The most distinctive residue at this binding site is a histidine: it is the site's only aromatic side chain and the only one on a strand. Around it lie a glycine- and serine-rich loop, a helix offering leucine, methionine, isoleucine and lysine, and a second loop with another greasy patch. The target is a PTS EIIB type-2 domain-containing protein from Gammaproteobacteria.

Target sequence: MMKGLIVCRTGMGSSLMLKIKAQKIIDKHGWDIELEHDVLSGLATWQGIDFVLTMRDLTDEIEAAGFKAIGITDLMNSEEMETALISVIQGN

That histidine is His37. Our binder is a 78-residue minibinder, and it meets the site mainly through its helices 2 and 3 and the loops that follow them.

Starting binder sequence: SEAEEIYKALEKRKDEIKKKFPNMSEEEIEEMIKDFVIIAEFVSKGEVTWEDIKNASEGYSEPKKAFLNFMIKLMEEQ

Predicted complex (target, then binder):
């Protein structure tokens, strides 16, 4: 089982959309991925996170904190998110 | 854009929002409206339903859920 953390600045709009779209892709593929959610300021408290799913403008800060970051540029682009999650599953 | 139209509609109702949530600053309300507009645009385009949004927010704090539900109610009244 992999554990993903969804991160955004306010913890409402984009995080909800990231969570919903990612969960639908996970369910479609039957992947064993658990999704958690937090704001950027809470990132340092997390342990056991395999990847962070976020909007691309946050990826540099998340990588600087030592986490593997997946940055989404267009929430309307479900193919972008699916490709990124496949890459995570394949160990990339 | 559709996001701009939704934002403008909600801005017209800002006094109702402030009255409902008197402990939120005007700046906090503005930020939360902008964030909510992201969700509302996706619903308007048929990408998700309001039920999907409510289900995804189950882990949120009670103040966040209260704000989200009130904003959904305003959208449904249009």
């Amino acid at each position: 089982m992999m554990k993903g953390l969804i991160v955004c600045r306010t913890g409402m709009g984009s995080s909800l959309m990231l969570k919903i779209k990612a969960q639908k892709i996970i369910d479609k593929h039957g992947w064993d991925i658990e999704l958690e959610h937090d704001v950027l300021s809470g990132l340092a408290t997390w342990q056991g996170i395999d990847f962070v799913l976020t909007m691309r403008d946050l990826t540099d800060e998340i990588e600087a904190a030592g986490f593997k970051a997946i940055g989404i540029t267009d929430l309307m682009n479900s193919e972008e998110m699916e490709t990124a999650l496949i890459s995570v599953i394949q160990g990339n | 854009s559709e996001a701009e139209e939704i934002y403008k509609a909600l801005e017209k109702r800002k006094d109702e929002i402030k009255k409902k949530f008197p402990n939120m600053s005007e700046e906090e309300i503005e930020e939360m409206i902008k964030d909510f507009v992201i969700i509302a645009e996706f619903v308007s385009k048929g990408e998700v339903t309001w039920e999907d949004i409510k289900n995804a927010s189950e882990g949120y704090s009670e103040p966040k859920k209260a704000f989200l539900n009130f904003m959904i109610k305003l959208m449904e009244e249009q």

Every structure and every outcome here is computed by a prediction model; none is measured at the bench. We change the binder step by step, always comparing with the template, meaning the best design so far.

**Variant 1: Asp35→Phe**

The Asp35→Phe variant's grip on the target is predicted to be looser than before. Asp35, on helix 2 of the binder, hydrogen-bonds to the target's Thr10 and to the backbone of Gly13, and rests against Met12 and Gly13. The model does not settle where the phenylalanine goes. Probably the loss is polar: phenylalanine cannot replace those side-chain hydrogen bonds. The template stays.

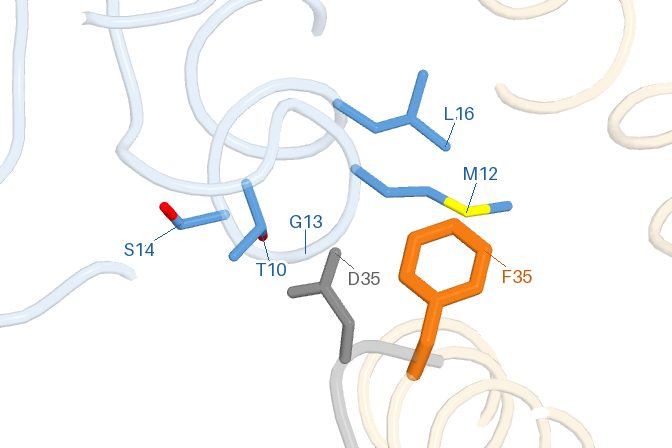
Asp35→Phe in close-up, with the old side chain in gray, the new one in orange, and target residues Thr10, Met12, Gly13, Ser14 and Leu16 in blue. Here and below, any dashes link polar atoms that lie close in one sampled model; the text follows the consensus of the predictions, so the two can differ.

**Variant 2: Ile38→Phe**

Ile38→Phe, as far as the target is concerned: favorable, by prediction. On helix 2, the binder's Ile38 only grazes the target's Gly13, Ser14, Met17 and Leu75. Phe38 sits firmly against Gly13, Ser14 and Leu75, plausibly because it is larger and still hydrophobic. Nearby, binder Ile39 gains Met17, while Asp52 and Ile53 gain Ile20. Phe38 enters the template.

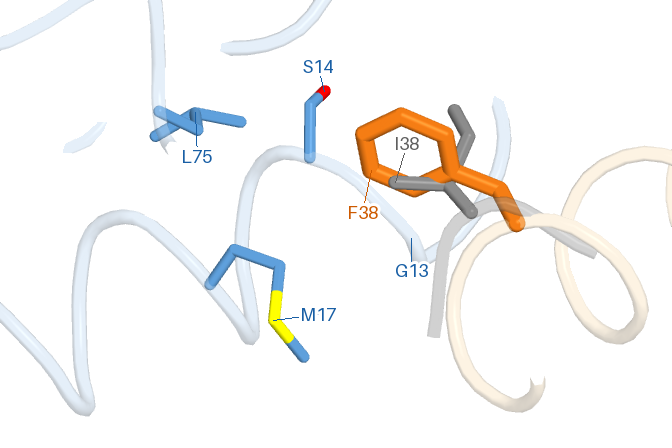
Ile38→Phe in close-up, beside target residues Gly13, Ser14, Met17 and Leu75.

**Variant 3: Glu47→Met with Tyr60→Phe**

In the variant with Glu47→Met and Tyr60→Phe, recognition of the target is predicted to be poorer than in the template. Both binder residues sit in loops. Glu47 forms a salt bridge with the target's Lys21 and touches Met76; Met47 keeps only Met76. Tyr60 hydrogen-bonds to Ser15 and lies against Met12, Leu16 and His37; Phe60 keeps just Met12 and Leu16. Neither newcomer can do the old polar job, which may be the cost, though the two swaps are not separated. The template stays.

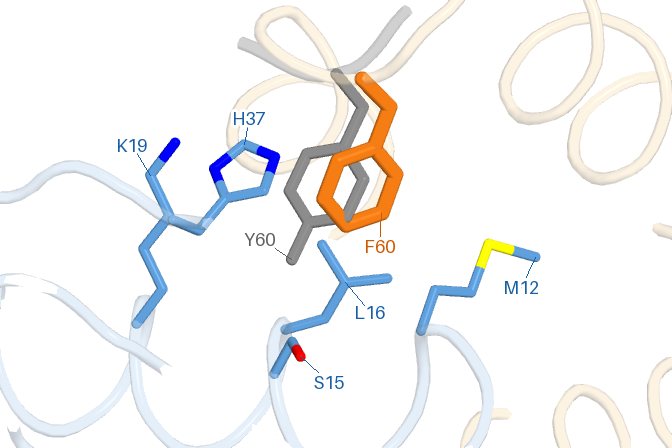
Tyr60→Phe in close-up, with target residues Met12, Ser15, Leu16, Lys19 and His37.

**Variant 4: Phe42→Ile with Ala56→Met**

The likely effect of Phe42→Ile plus Ala56→Met is that predicted binding gets much weaker. Phe42, on the binder's helix 2, covers the target's Met17, Lys21, Leu75 and Met76. Ala56, on helix 3, touches Ile20, and its backbone hydrogen-bonds to Lys19. Neither replacement has a reliable modelled position, so the contacts cannot say which swap does the damage. The template stays.

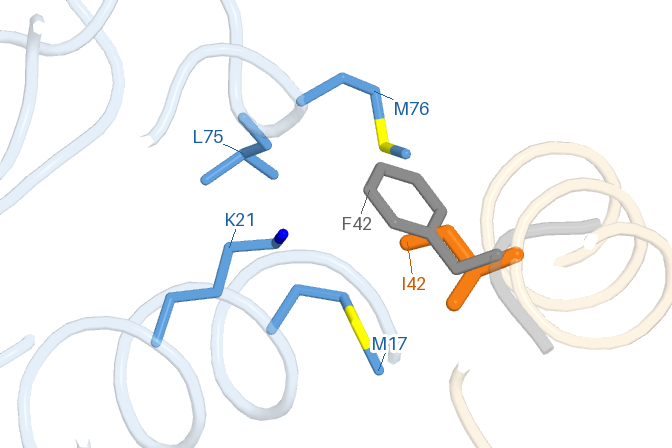
Phe42→Ile in close-up, facing target residues Met17, Lys21, Leu75 and Met76.

**Variant 5: Ile39→Thr**

As long as Ile39→Thr is included, the binder is predicted to underperform the template. Ile39, on helix 2, nestles against the target's Gly13 and Met17. Thr39 holds on to Met17 and gains a hydrogen bond to the backbone of Met12, but gives up Gly13; elsewhere, binder Ile53 picks up Leu16. Threonine is less hydrophobic, and the new hydrogen bond seemingly doesn't repay that. The template stays.

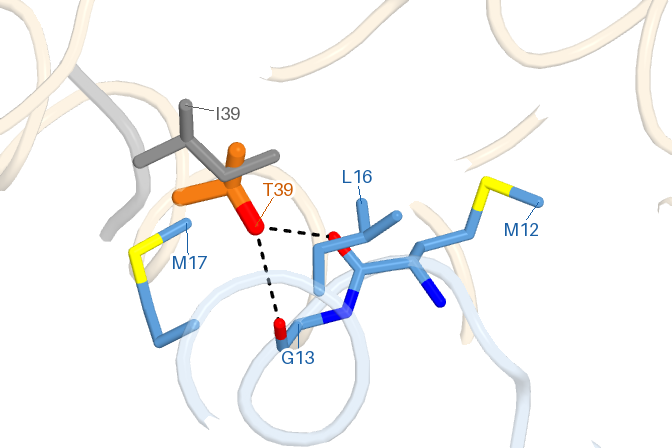
Ile39→Thr in close-up, near target residues Met12, Gly13, Leu16 and Met17.

**Variant 6: Phe42→Trp**

When Phe42→Trp is applied, binding to the target should weaken, according to the model. The tryptophan touches the same four target residues as the phenylalanine: Met17, Lys21, Leu75 and Met76. The losses are next door, where binder Lys45 lets go of Met76 and Ile53 lets go of Ile20. Perhaps the bulkier ring system crowds its neighbors. The template stays.

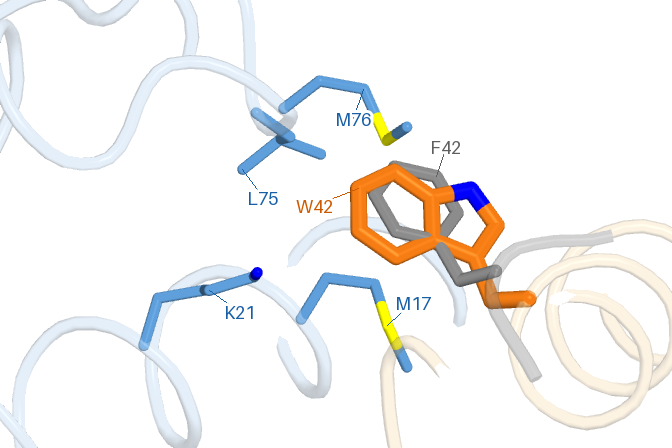
Phe42→Trp in close-up, with target residues Met17, Lys21, Leu75 and Met76.

**Variant 7: Glu31→Arg**

The Glu31→Arg variant's grip on the target is predicted to be no tighter or looser than before. Glu31, on the binder's helix 2, has only a glancing contact with the target's Thr10, and Arg31 has no lasting contact at all. Even a reversal of charge seems to matter little where so little is touched. The template stays.

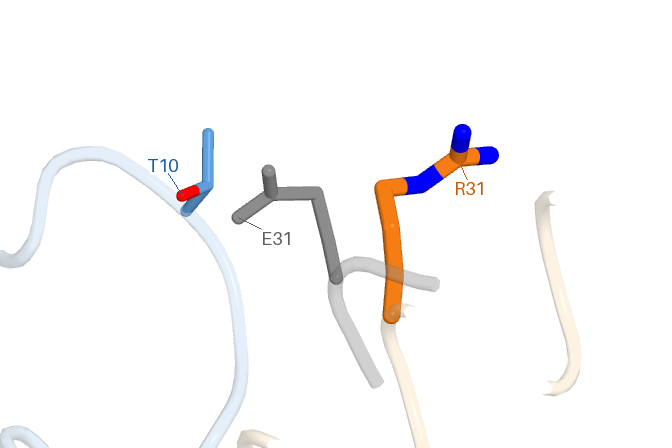
Glu31→Arg in close-up, with target residue Thr10.

**Variant 8: Phe38→Val with Ser57→Phe**

Phe38→Val and Ser57→Phe, for the target: strongly unfavorable, by prediction. On helix 2, Phe38 rests on the target's Gly13, Ser14 and Leu75, whereas Val38 just brushes Met17 and Leu75, probably being too small to fill the space. On helix 3, Ser57 grazes Leu16 and Phe57 settles onto it. Binder Glu41 gains Met76 and the backbone of Glu47 gains a hydrogen bond to Lys24, but Ile39 loses Met17, Glu47 loses Met76 and Asp52 loses Ile20. The pair is judged together, and the template stays.

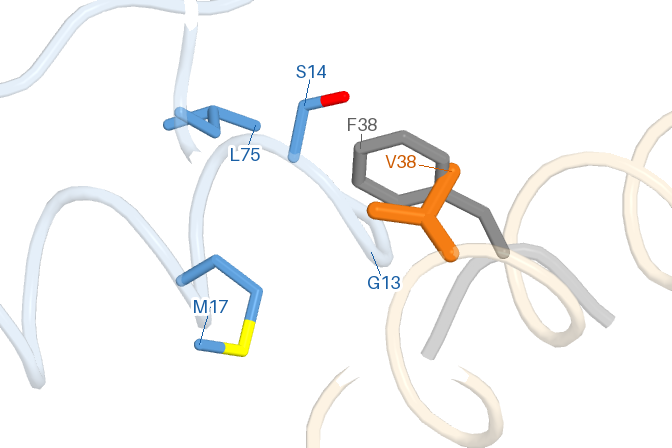
Phe38→Val in close-up, with target residues Gly13, Ser14, Met17 and Leu75.

**Variant 9: Asp52→Phe with Tyr60→Ser**

In the variant with Asp52→Phe and Tyr60→Ser, recognition of the target is predicted to be far poorer than in the template. Asp52, on the binder's helix 3, forms a salt bridge with the target's Lys24 and touches Ile20. Tyr60 hydrogen-bonds to Ser15 and covers Met12, Leu16 and His37. Neither new side chain is placed reliably. Phenylalanine has no charge to offer Lys24, and serine has no ring, so either swap could be costly. The template stays.

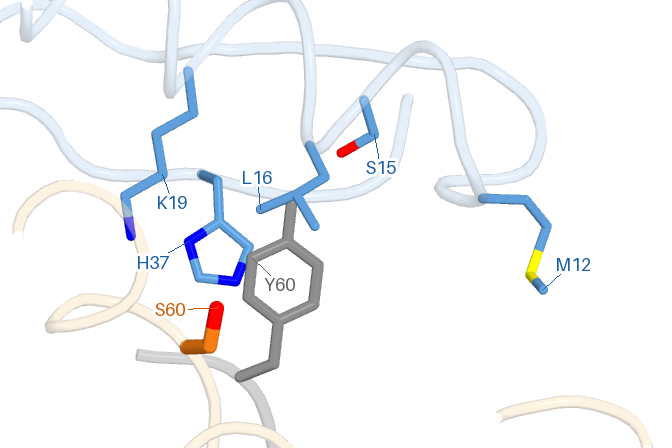
Tyr60→Ser in close-up, with target residues Met12, Ser15, Leu16, Lys19 and His37.

**Variant 10: Asp35→Glu with Ile53→Trp**

The likely effect of Asp35→Glu plus Ile53→Trp is that predicted binding gets much weaker. In the template, binder Asp35 hydrogen-bonds to the backbone of the target's Met12 and touches Gly11 and Gly13, while Ile53, on helix 3, touches Ile20. Both replacements are left without a dependable position. Each is larger than what it replaces, so crowding is possible, but the blame can't be divided. The template stays.

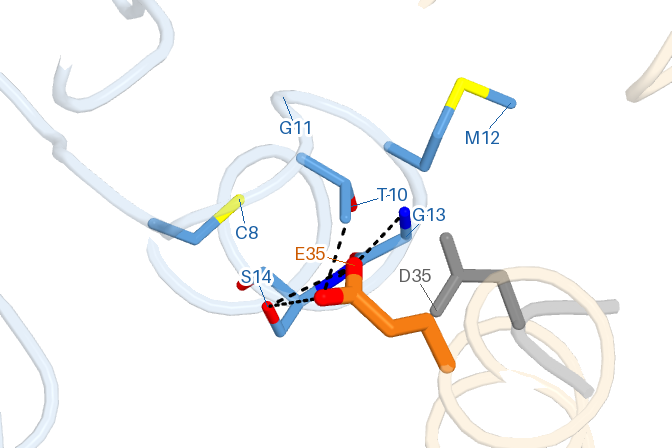
Asp35→Glu in close-up, with target residues Cys8, Thr10, Gly11, Met12, Gly13 and Ser14.

**Variant 11: Pro22→Lys with Phe42→Met**

As long as Pro22→Lys and Phe42→Met are included, the binder is predicted to track the template closely. Pro22 lies in a binder loop away from the target, and Lys22 finds no contact either. Met42 keeps the target's Met17 and Met76 but drops Lys21 and Leu75. Methionine, long and hydrophobic, may be an adequate stand-in here, unless the two swaps offset each other. The template stays.

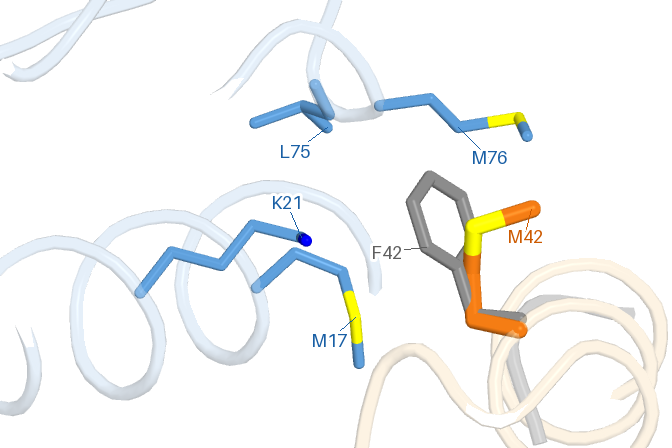
Phe42→Met in close-up, with target residues Met17, Lys21, Leu75 and Met76.

**Variant 12: Glu31→Trp with Ala56→Met**

When Glu31→Trp and Ala56→Met are applied, binding to the target should weaken greatly, the model predicts. Binder Glu31 only skims the target's Thr10; Ala56 touches Ile20 and hydrogen-bonds to Lys19 through its backbone. Neither new side chain has a trustworthy position. Methionine is much bigger than alanine and may not fit, but both variants carrying it also carry another swap. The template stays.

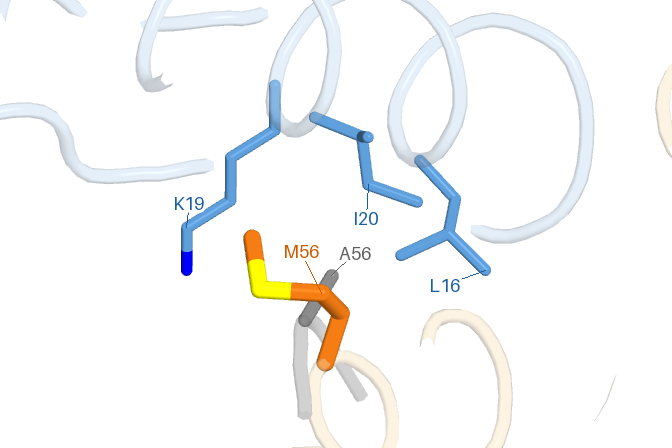
Ala56→Met in close-up, with target residues Leu16, Lys19 and Ile20.

**Variant 13: Ile53→Val with Gly59→Ser**

The grip of the variant with Ile53→Val and Gly59→Ser is predicted to be tighter than before. Both sit on the binder's helix 3. Val53 trades the target's Ile20 for Leu16. Gly59 merely grazes Lys19, while Ser59 hydrogen-bonds to Lys19 and His37, with its backbone also bonding to His37. Binder Ile39 and Ala56 gain Leu16, and Tyr60 gains a hydrogen bond to Leu16's backbone. Serine's added hydroxyl is a plausible help, but the swaps share the credit. Both enter the template.

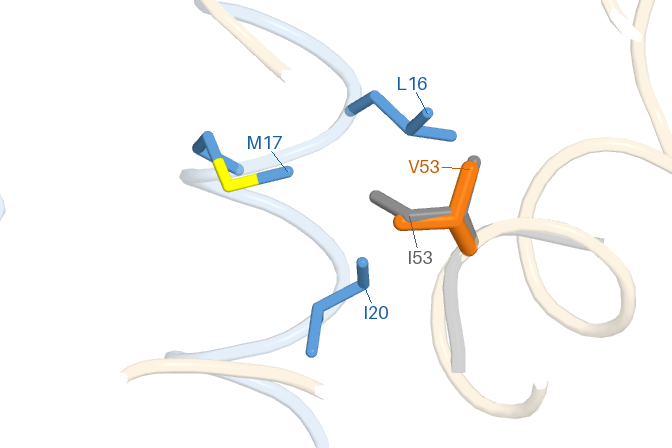
Ile53→Val in close-up, with target residues Leu16, Met17 and Ile20.

**Variant 14: Glu31→His with Phe38→Asp**

Glu31→His and Phe38→Asp, for the target: strongly unfavorable, by prediction. In the current template, binder Glu31 hydrogen-bonds to the target's Thr10, and Phe38 covers Gly13, Ser14, Met17 and Leu75. Both replacements lose all steady contact. Binder Met32 gains Met12, but Ile39, Val53 and Ala56 all lose Leu16. A charged aspartate probably suits this greasy spot badly, though His31 could contribute. The template stays.

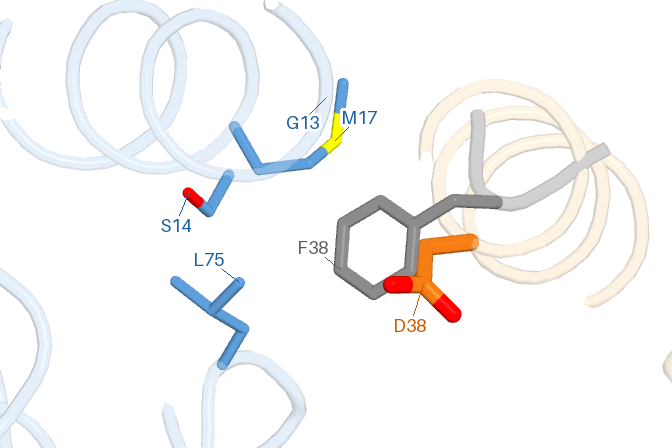
Phe38→Asp in close-up, with target residues Gly13, Ser14, Met17 and Leu75.

**Variant 15: Asp52→Tyr**

In the Asp52→Tyr variant, recognition of the target is predicted to be far poorer than in the template. This time position 52 changes alone. Asp52 pairs with the target's Lys24 and touches Ile20; the tyrosine has no reliable position. The likely problem is the lost negative charge opposite a lysine. The template stays.

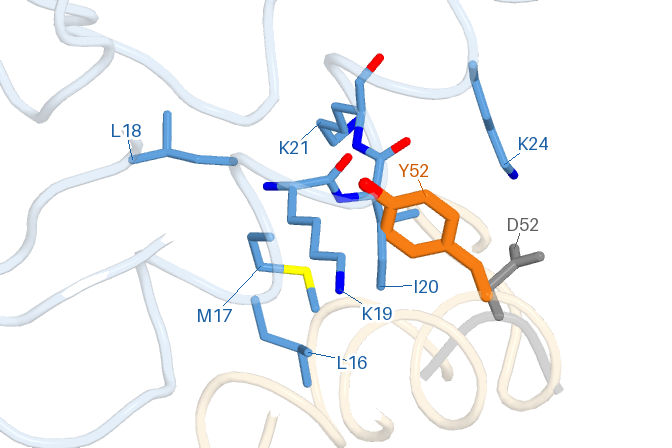
Asp52→Tyr in close-up, the variant laid onto the earlier design's pose, with target residues Leu16, Met17, Leu18, Lys19, Ile20, Lys21 and Lys24.

**Variant 16: Lys18→Arg with Lys34→Arg**

The likely effect of Lys18→Arg plus Lys34→Arg is that predicted binding gets stronger. Lys18 is on the binder's helix 1 and Lys34 on helix 2. Neither touches the target, before or after, and the positive charge is kept, so the contacts do not explain the gain. Both arginines enter the template.

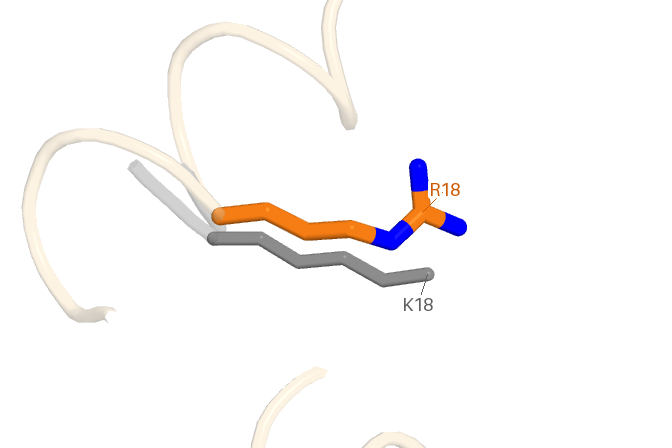
Lys18→Arg in close-up, with no target residue near enough to be drawn.

**Variant 17: Glu31→Tyr with Phe42→Gly**

As long as Glu31→Tyr and Phe42→Gly are included, the binder is predicted to underperform the template by a wide margin. Binder Glu31 hydrogen-bonds to the target's Thr10, and Phe42 covers Met17, Lys21, Leu75 and Met76. Neither replacement is placed with confidence. Glycine has no side chain to cover that patch, which probably hurts, though Tyr31 is not ruled out. The template stays.

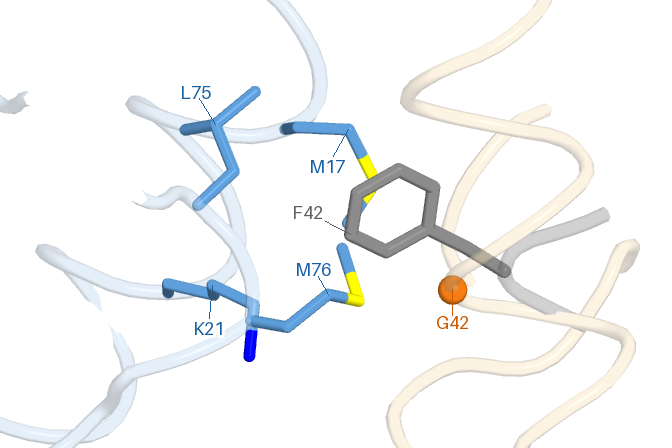
Phe42→Gly in close-up, with target residues Met17, Lys21, Leu75 and Met76.

**What this target wants**

The best design overall is therefore the template from variant 16, carrying Ile38→Phe, Ile53→Val, Gly59→Ser, Lys18→Arg and Lys34→Arg. Its predicted binding is far better than the starting design's.

Final binder sequence: SEAEEIYKALEKRKDEIRKKFPNMSEEEIEEMIRDFVFIAEFVSKGEVTWEDVKNASESYSEPKKAFLNFMIKLMEEQ

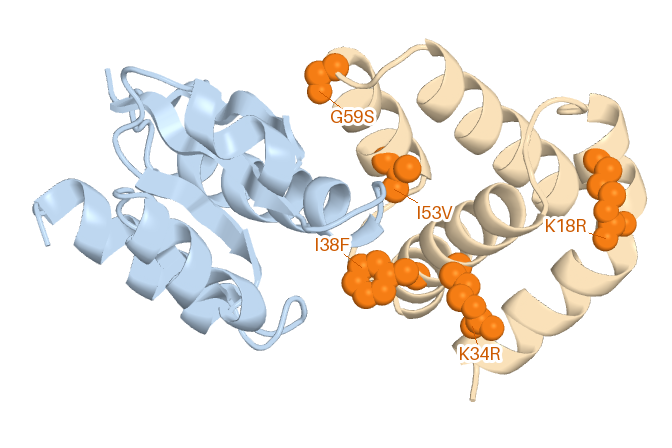
The whole final complex, with the target in pale blue, the binder in pale orange, and the side chains that differ from the start as orange spheres.

The predictions favor a greasy ridge on binder helix 2, set against the target's Gly13, Met17, Leu75 and Met76. Position 38 wants a large aromatic; valine and aspartate both coincide with big losses, though in paired swaps. Position 39 favors isoleucine over threonine. Position 42 favors phenylalanine, perhaps tolerates methionine, and does worse with tryptophan; isoleucine and glycine fail in company.

Around that ridge, polar groups need to be exact. Keep aspartate at 35 for the glycine-rich loop, and aspartate at 52 for Lys24, where an aromatic is best avoided. Glutamate at 47 and tyrosine at 60 look worth keeping, the first for Lys21, the second for Ser15 and His37, but their swaps were never tested alone. Serine at 59, which also reaches His37, looks promising alongside valine at 53. Keep position 56 small, with the same caution. Position 31 accepts arginine at no predicted cost, so it seems to carry little of the interface. The arginines at 18 and 34 are worth keeping, even though nothing at the interface tells us why.